# Mutations in a nanobody directed at a Helicobacter pylori YgjP-like protein

A helical tyrosine, set among leucines and an isoleucine, marked the site studied on the YgjP-like metallopeptidase domain-containing protein of Helicobacter pylori. The binder was a 123-residue nanobody. Every structure and binding outcome was computed, and nothing was measured.

Target sequence: MHVHQKTSLKNRLKVLENYYRQVLREKIQTYINQYEKILNKSIQGFKIQKMKRIWGSCNIAKRALLFNLELAKAPSEGIEYVVVHELLHLKTRHHNEYLRDLLSLYLPNWQRAKASLKETYLERS

Starting nanobody: QVQLVESGGGVVQPGRSLRLSCAASGFTSDDLAMGWYRQAPGKQRELVASIIILIDRTNYADSVKGRFTISRDNSKNTMYLQMNSLKPEDTAVYYCARSVRLRYSGGSLYLYWGQGTQVTVSS

Predicted complex (target, then binder):
Amino acid sequence: MHVHQKTSLKNRLKVLENYYRQVLREKIQTYINQYEKILNKSIQGFKIQKMKRIWGSCNIAKRALLFNLELAKAPSEGIEYVVVHELLHLKTRHHNEYLRDLLSLYLPNWQRAKASLKETYLERS
Amino acid sequence: QVQLVESGGGVVQPGRSLRLSCAASGFTSDDLAMGWYRQAPGKQRELVASIIILIDRTNYADSVKGRFTISRDNSKNTMYLQMNSLKPEDTAVYYCARSVRLRYSGGSLYLYWGQGTQVTVSS
């Protein structure tokens, strides 16, 4: 196999990854717009990165969210769950018990959505 | 002073109906969502049904869809849960709750809870 062919395959895979990143960004932005309105609060922004062990995180001080690129493989209800979970984490300072109760109020079947993410493979072993 | 008071619980046979009420006082227009939760002995509290106020959307736990109906009467500041086709697994303490945005904490969300009303479904 030529070195040129391997480089061409890597370039095609990078193009495909950028496409899925853009599709994921649009889905996440749509959920953020909806739930910022429902919760009557806005964030400063979000980023998408490839991460090994987590689906998302929040920087409370910067009011910024971080989402795993691997969410592009997840069902839409799983993406929604991660978005709402991270938005609520920014909005509450309470223990996990209160966050679970708040999450349930807005997404009553969140356990099913979370389970769909376990079926989605994270890049690790 | 914020207060939520549940009523309408009781002991009923399987297949029967009950209607729970939650009267609220002291709440402002900052309410974001309201709902019913339940907690059976030895289990975690779970959401049964909710209303997201801004978009007037109702949600239901899968276990109660088609059997339970959440509603509200804004003129009485009261929320209801109509529970039909009751099953033994519906036995729990039922709590009403309201999600509000706290003005002084940068818009942090908080849940206010009622004291609970017992529902027992047994043959």

Numbering ran sequentially along each chain, without an antibody scheme. In the starting model, the nanobody's CDR loops surrounded that tyrosine, target Y106, and its neighbour L105, while the framework formed salt bridges with target E97, D101 and R112. Each trial began from the best design so far.

## Trial 1: R57D, S99F and L109F

Binder R57 in CDR2 grazed target Q34. In CDR3, S99 hydrogen-bonded to target Y106, and L109 lay against target K91 and L102. The predicted change in binding was a large decrease, and the mutations were dropped. No reliable pose emerged. Phenylalanine at 99 may have crowded the target helix, but its effect was not isolated.

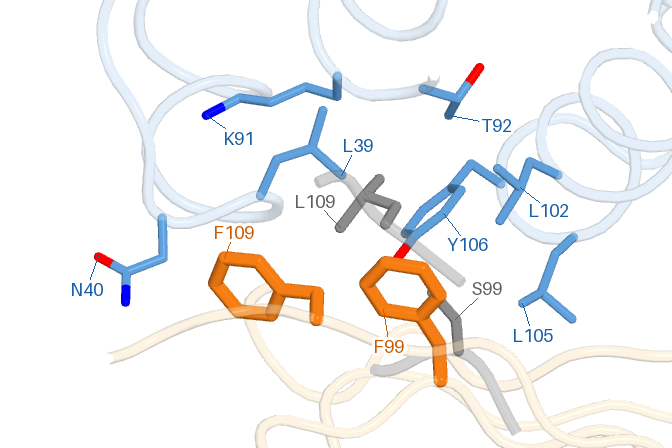
L109F and S99F laid onto the earlier pose near target K91, L102 and Y106, with old side chains gray, new ones orange and target residues blue. In every panel, a dashed line is a polar contact in that particular model; a bond that most other predictions lack is treated as absent in the text.

## Trial 2: G107N

Binder G107 in CDR3 only brushed target K91. Asparagine rendered the nanobody neither more nor less potent in predicted binding and was not kept. It rested against target K41, a flexible lysine that probably offered little to bury.

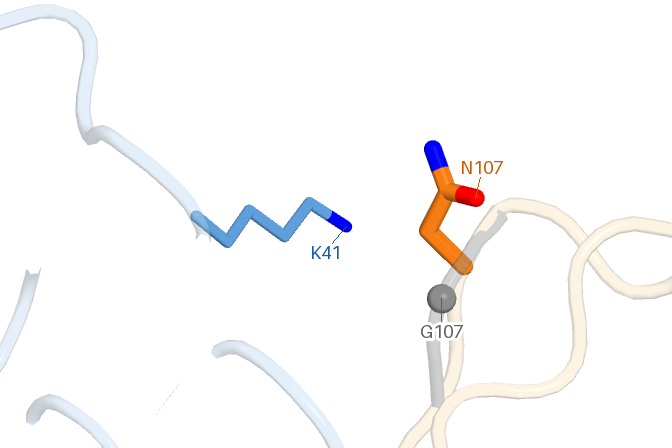
G107N beside target K41.

## Trial 3: G106D, G107N and L109W

In CDR3, G106 and G107 skimmed target K41 and K91, respectively, while L109 contacted target K91 and L102. The variant's modelled grip neither tightened nor loosened, so the starting design stayed. The tryptophan hydrogen-bonded to the backbone of target L39 and met L39, L88, K91 and L102. The aspartate found no lasting partner, and the asparagine hardly reached target K91. The added contacts brought no evident benefit.

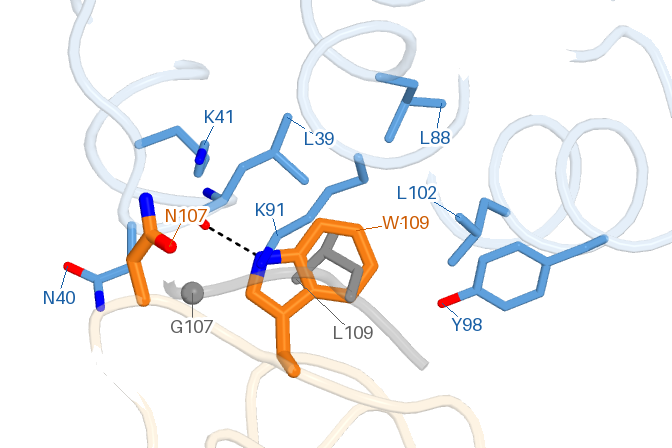
L109W and G107N with target L39, L88, K91 and L102.

## Trial 4: L32V, R57Q and Y110H

Binder L32 in CDR1 lightly touched target I38, L39 and Y106. Binder R57 grazed target Q34, and Y110 in CDR3 had no consistent contact. Predicted binding showed essentially no change, and the set was discarded. Valine settled against target L39 and Y106, glutamine held no contact, and histidine brushed target H94 and Y98. Small gains and losses may have cancelled.

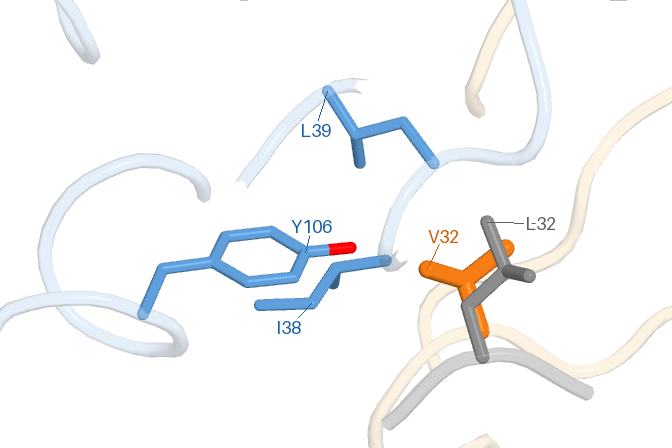
L32V near target I38, L39 and Y106.

## Trial 5: A33F and Y110N

Binder A33 in CDR1 sat against target L105 and Y106, whereas binder Y110 lacked a stable partner. The pair rendered the nanobody far less potent in predicted binding and was rejected. The complex could not be placed with confidence. A ring probably did not fit where a methyl group already met the target, although Y110N could have contributed.

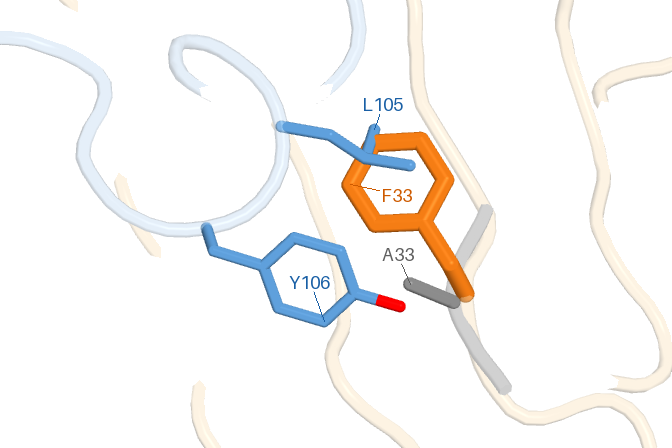
A33F laid onto the earlier pose beside target L105 and Y106.

## Trial 6: L54E, S99Y and R101I

Binder L54 in CDR2 leaned on target K37. In CDR3, S99 hydrogen-bonded to target Y106 and R101 contacted target N40. The modelled grip loosened greatly, and the variant was set aside without a dependable pose. This second loss involving a six-membered ring at 99 suggested limited room there, without proving it.

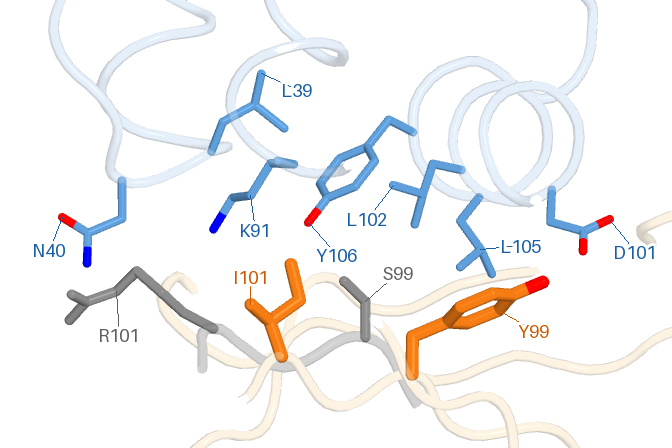
S99Y and R101I with target N40, L102, L105 and Y106.

## Trial 7: L109W

Binder L109, lying against target K91 and L102, was now mutated alone. The computed change in binding was negligible, and leucine stayed. Tryptophan contacted target K41, L88 and L102, and its backbone hydrogen-bonded to target Y98. The position appeared to accept bulk without rewarding it.

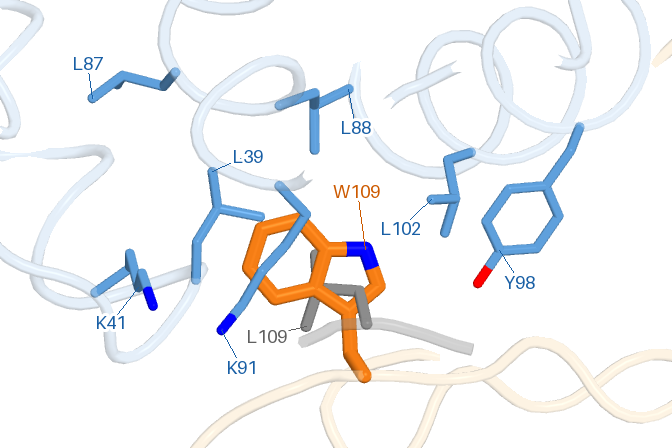
L109W among target K41, L88, Y98 and L102.

## Trial 8: S50R, L54F and G107P

Binder S50 in CDR2 touched target L105 and hydrogen-bonded to its backbone. Binder L54 met target K37, and G107 brushed target K91. The mutations rendered the nanobody much less potent in the prediction and were dropped. No trustworthy pose was obtained. Arginine probably could not reproduce serine's close backbone bond, though the added ring or a proline-stiffened loop might also have been responsible.

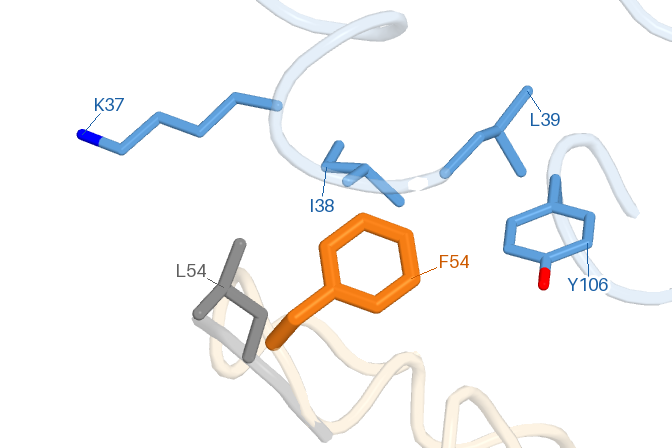
L54F laid onto the earlier pose near target K37, I38, L39 and Y106.

## Trial 9: G35R and S108N

Binder G35 in CDR1 and S108 in CDR3 made glancing contacts with target L105 and K91, respectively. The predicted grip loosened sharply, and neither mutation was kept. With no reliable pose, the cause remained uncertain, but a long, charged side chain in place of glycine plausibly took the space that target L105 needed.

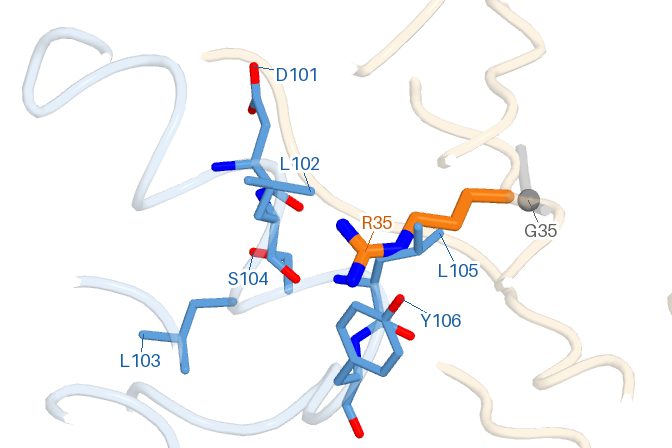
G35R laid onto the earlier pose beside target D101, L102 and L105.

## Trial 10: S99L

Binder S99 offered a hydrogen bond to target Y106. The predicted change in binding was an increase, and S99L became the best design so far. Leucine gave up that bond but nestled against target L102, L105 and Y106. Covering this nonpolar patch apparently outweighed the lost contacts of binder A33 with target L105 and Y106, and of binder L109 with target L102.

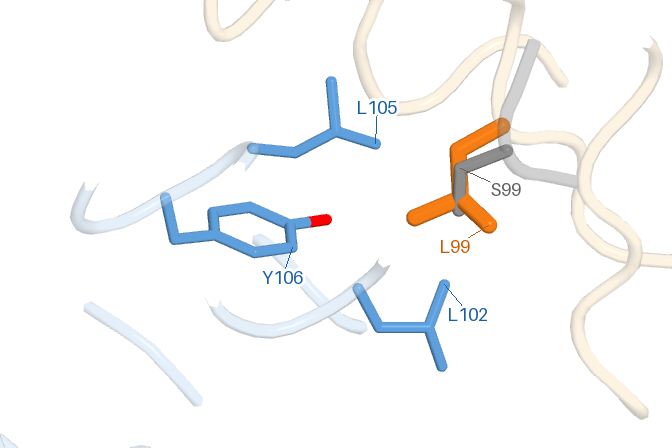
S99L with target L102, L105 and Y106.

## Trial 11: I55T

Binder I55 in CDR2 rested on target I38. Threonine rendered the nanobody less potent in predicted binding than the S99L design, so isoleucine stayed. The smaller, more polar residue held no persistent contact, suggesting that the hydrophobic pairing had mattered.

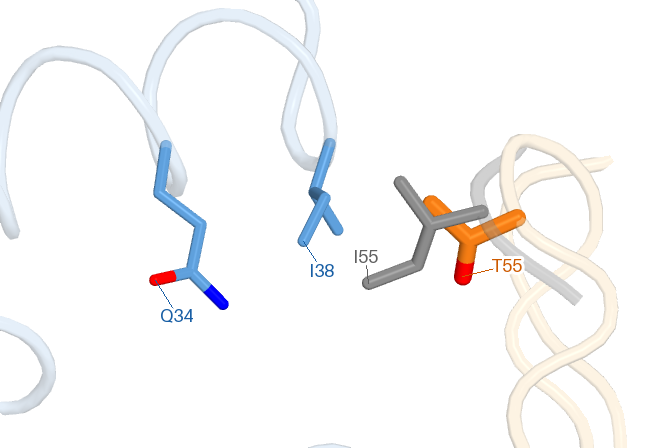
I55T near target Q34 and I38.

## Trial 12: L54E and I55Y

Binder L54 and I55 contacted target K37 and I38, respectively. The modelled grip was about as tight as before, and the pair was not adopted. Glutamate lay along target K37 without a salt bridge, while tyrosine only grazed target Q34. The contacts did not explain why losing target I38 was tolerated here but not with threonine.

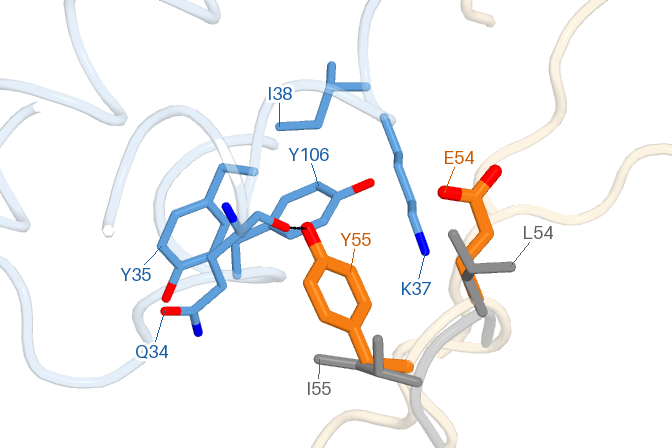
L54E and I55Y with target Q34, K37 and I38.

## Trial 13: I52L and L111R

Binder I52 in CDR2 lay against target I38 and Y106, and L111 in CDR3 against target D101. Computed binding showed a large decrease, and both mutations were discarded. No credible pose remained. Although arginine might have paired with the aspartate, burying its charge near the target's leucines may have been costly. This trial alone could not separate the two mutations.

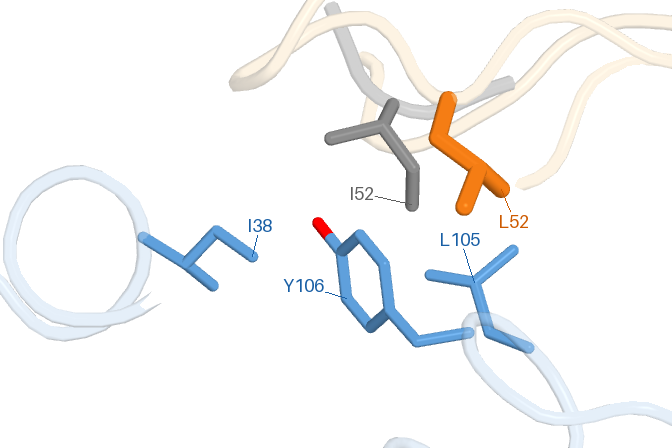
I52L near target I38, L105 and Y106.

## Trial 14: L109Y

In the best design so far, binder L109 touched target K91 and hydrogen-bonded through its backbone to target Y98. Tyrosine left the predicted potency about the same and was not retained. It preserved that bond, met target L39 and K41, and hydrogen-bonded to the L39 backbone. Like tryptophan, it seemed to trade contacts for others of similar worth.

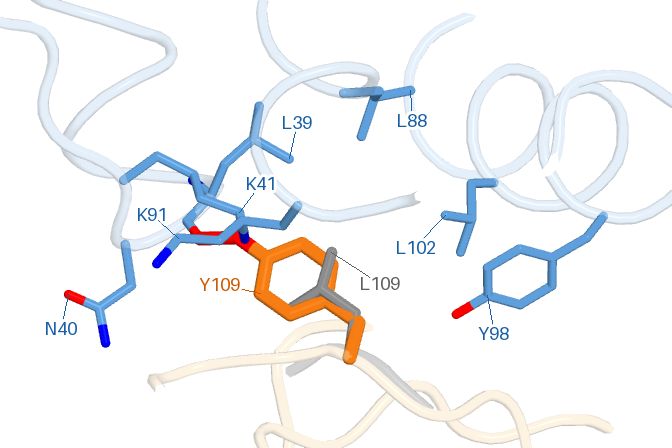
L109Y with target L39, K41 and Y98.

## Trial 15: L99H and L109D

Binder L99 covered target L102, L105 and Y106, while binder L109 engaged target K91 and Y98. The predicted grip tightened, and both mutations were carried forward. Histidine lay against target L102 and Y106 and hydrogen-bonded to the latter, and aspartate formed a salt bridge with target K41. Binder A33 regained target L105 and Y106, and binder L111 reached target Y98, although binder Y60 and D62 each lost a contact with target N109. The gain could have come from histidine's mix of packing and hydrogen bonding, from the charge pair, or from both.

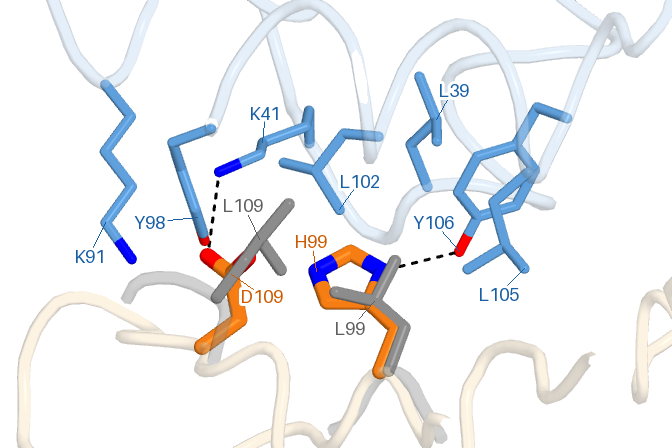
L99H and L109D with target K41, K91, L102 and Y106.

## Trial 16: I52L, N59L and R101I

In CDR2, I52 met target I38 and Y106, and N59 met target P108. Binder R101 lay against target N40. Predicted binding increased, making this the best design so far. Both leucines kept their predecessors' partners, while isoleucine only skimmed target N40. Binder L54 moved from target K37 to N40, and binder Y60 and D62 recovered their contacts with target N109.

Leucine may have suited the nonpolar proline ring better than asparagine, but no mutation was isolated. The acceptance of I52L and R101I here pointed toward their companions as the causes of the losses in trials 13 and 6.

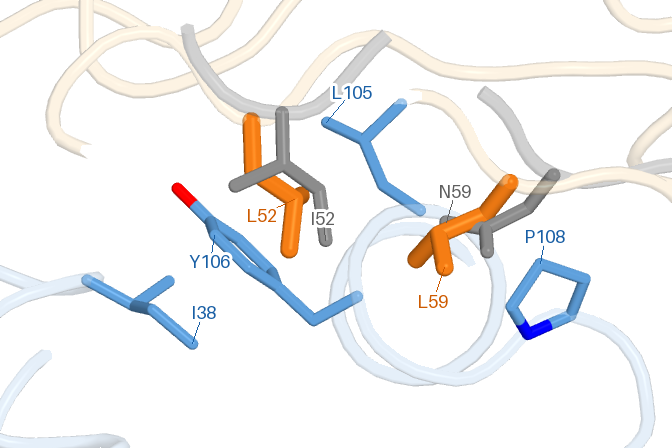
I52L and N59L with target I38, Y106 and P108.

## Trial 17: S108E

Binder S108 had no lasting contact with the target. Glutamate rendered the nanobody neither more nor less potent in the model and was not kept. It also found no partner, probably leaving its charge in solvent.

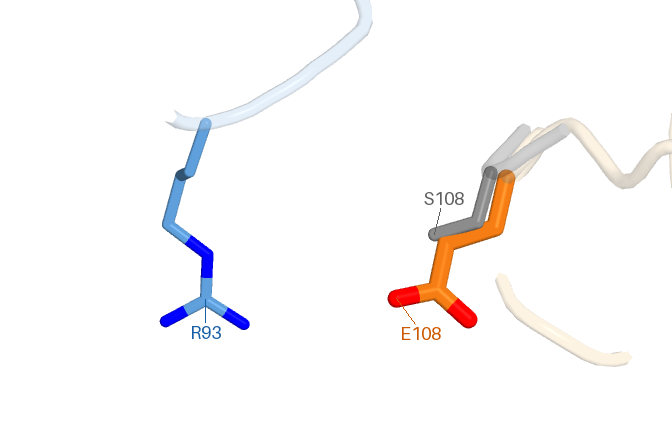
S108E with target R93.

## The final design

The best design overall came from trial 16 and carried I52L, N59L, S99H, R101I and L109D. Its predicted binding was far better than at the start, and its interface was modelled with confidence. In this model, binder D109 touched target K91 and hydrogen-bonded to Y98, so its earlier salt bridge did not persist.

Final sequence: QVQLVESGGGVVQPGRSLRLSCAASGFTSDDLAMGWYRQAPGKQRELVASILILIDRTLYADSVKGRFTISRDNSKNTMYLQMNSLKPEDTAVYYCARHVILRYSGGSDYLYWGQGTQVTVSS

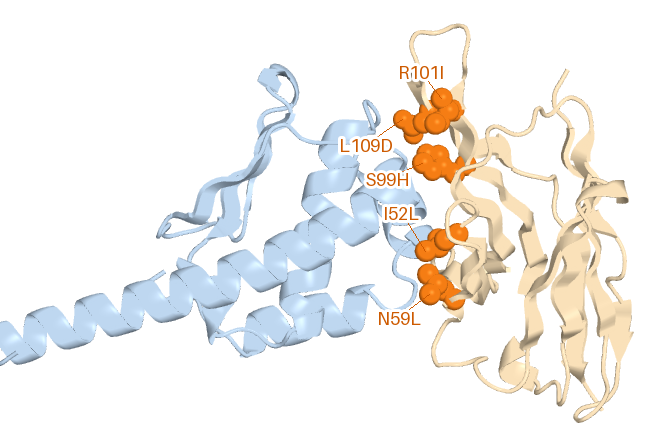
The final complex, with the target pale blue, the binder pale orange and side chains that differ from the start as orange spheres.

## What the target wanted from a binder

The predictions favored a close fit around target L102, L105 and Y106. That meant small residues at binder positions 33, 35 and 50, with S50 bonding to the target backbone, and a medium-sized leucine or histidine at 99. They also favored aliphatic side chains at 52 and 55 against target I38, at 111 against target Y98 and L102, and possibly at 59 against target P108.

Around this core, the favored design kept its framework contacts: binder Y37, R45 and W113 at target D101, binder L47 at target L105, and binder Y60 and D62 at target N109. Binder R45 and D62 also paired with target E97 and R112, respectively. Aspartate at binder 109 accompanied a gain, whereas tryptophan or tyrosine there, and polar substitutions at 106 to 108, brought none.

The predictions disfavored threonine at binder 55. They also argued against phenylalanine at 33, phenylalanine or tyrosine at 99, and arginine at 35, 50 or 111, although each of these was tested only alongside other mutations.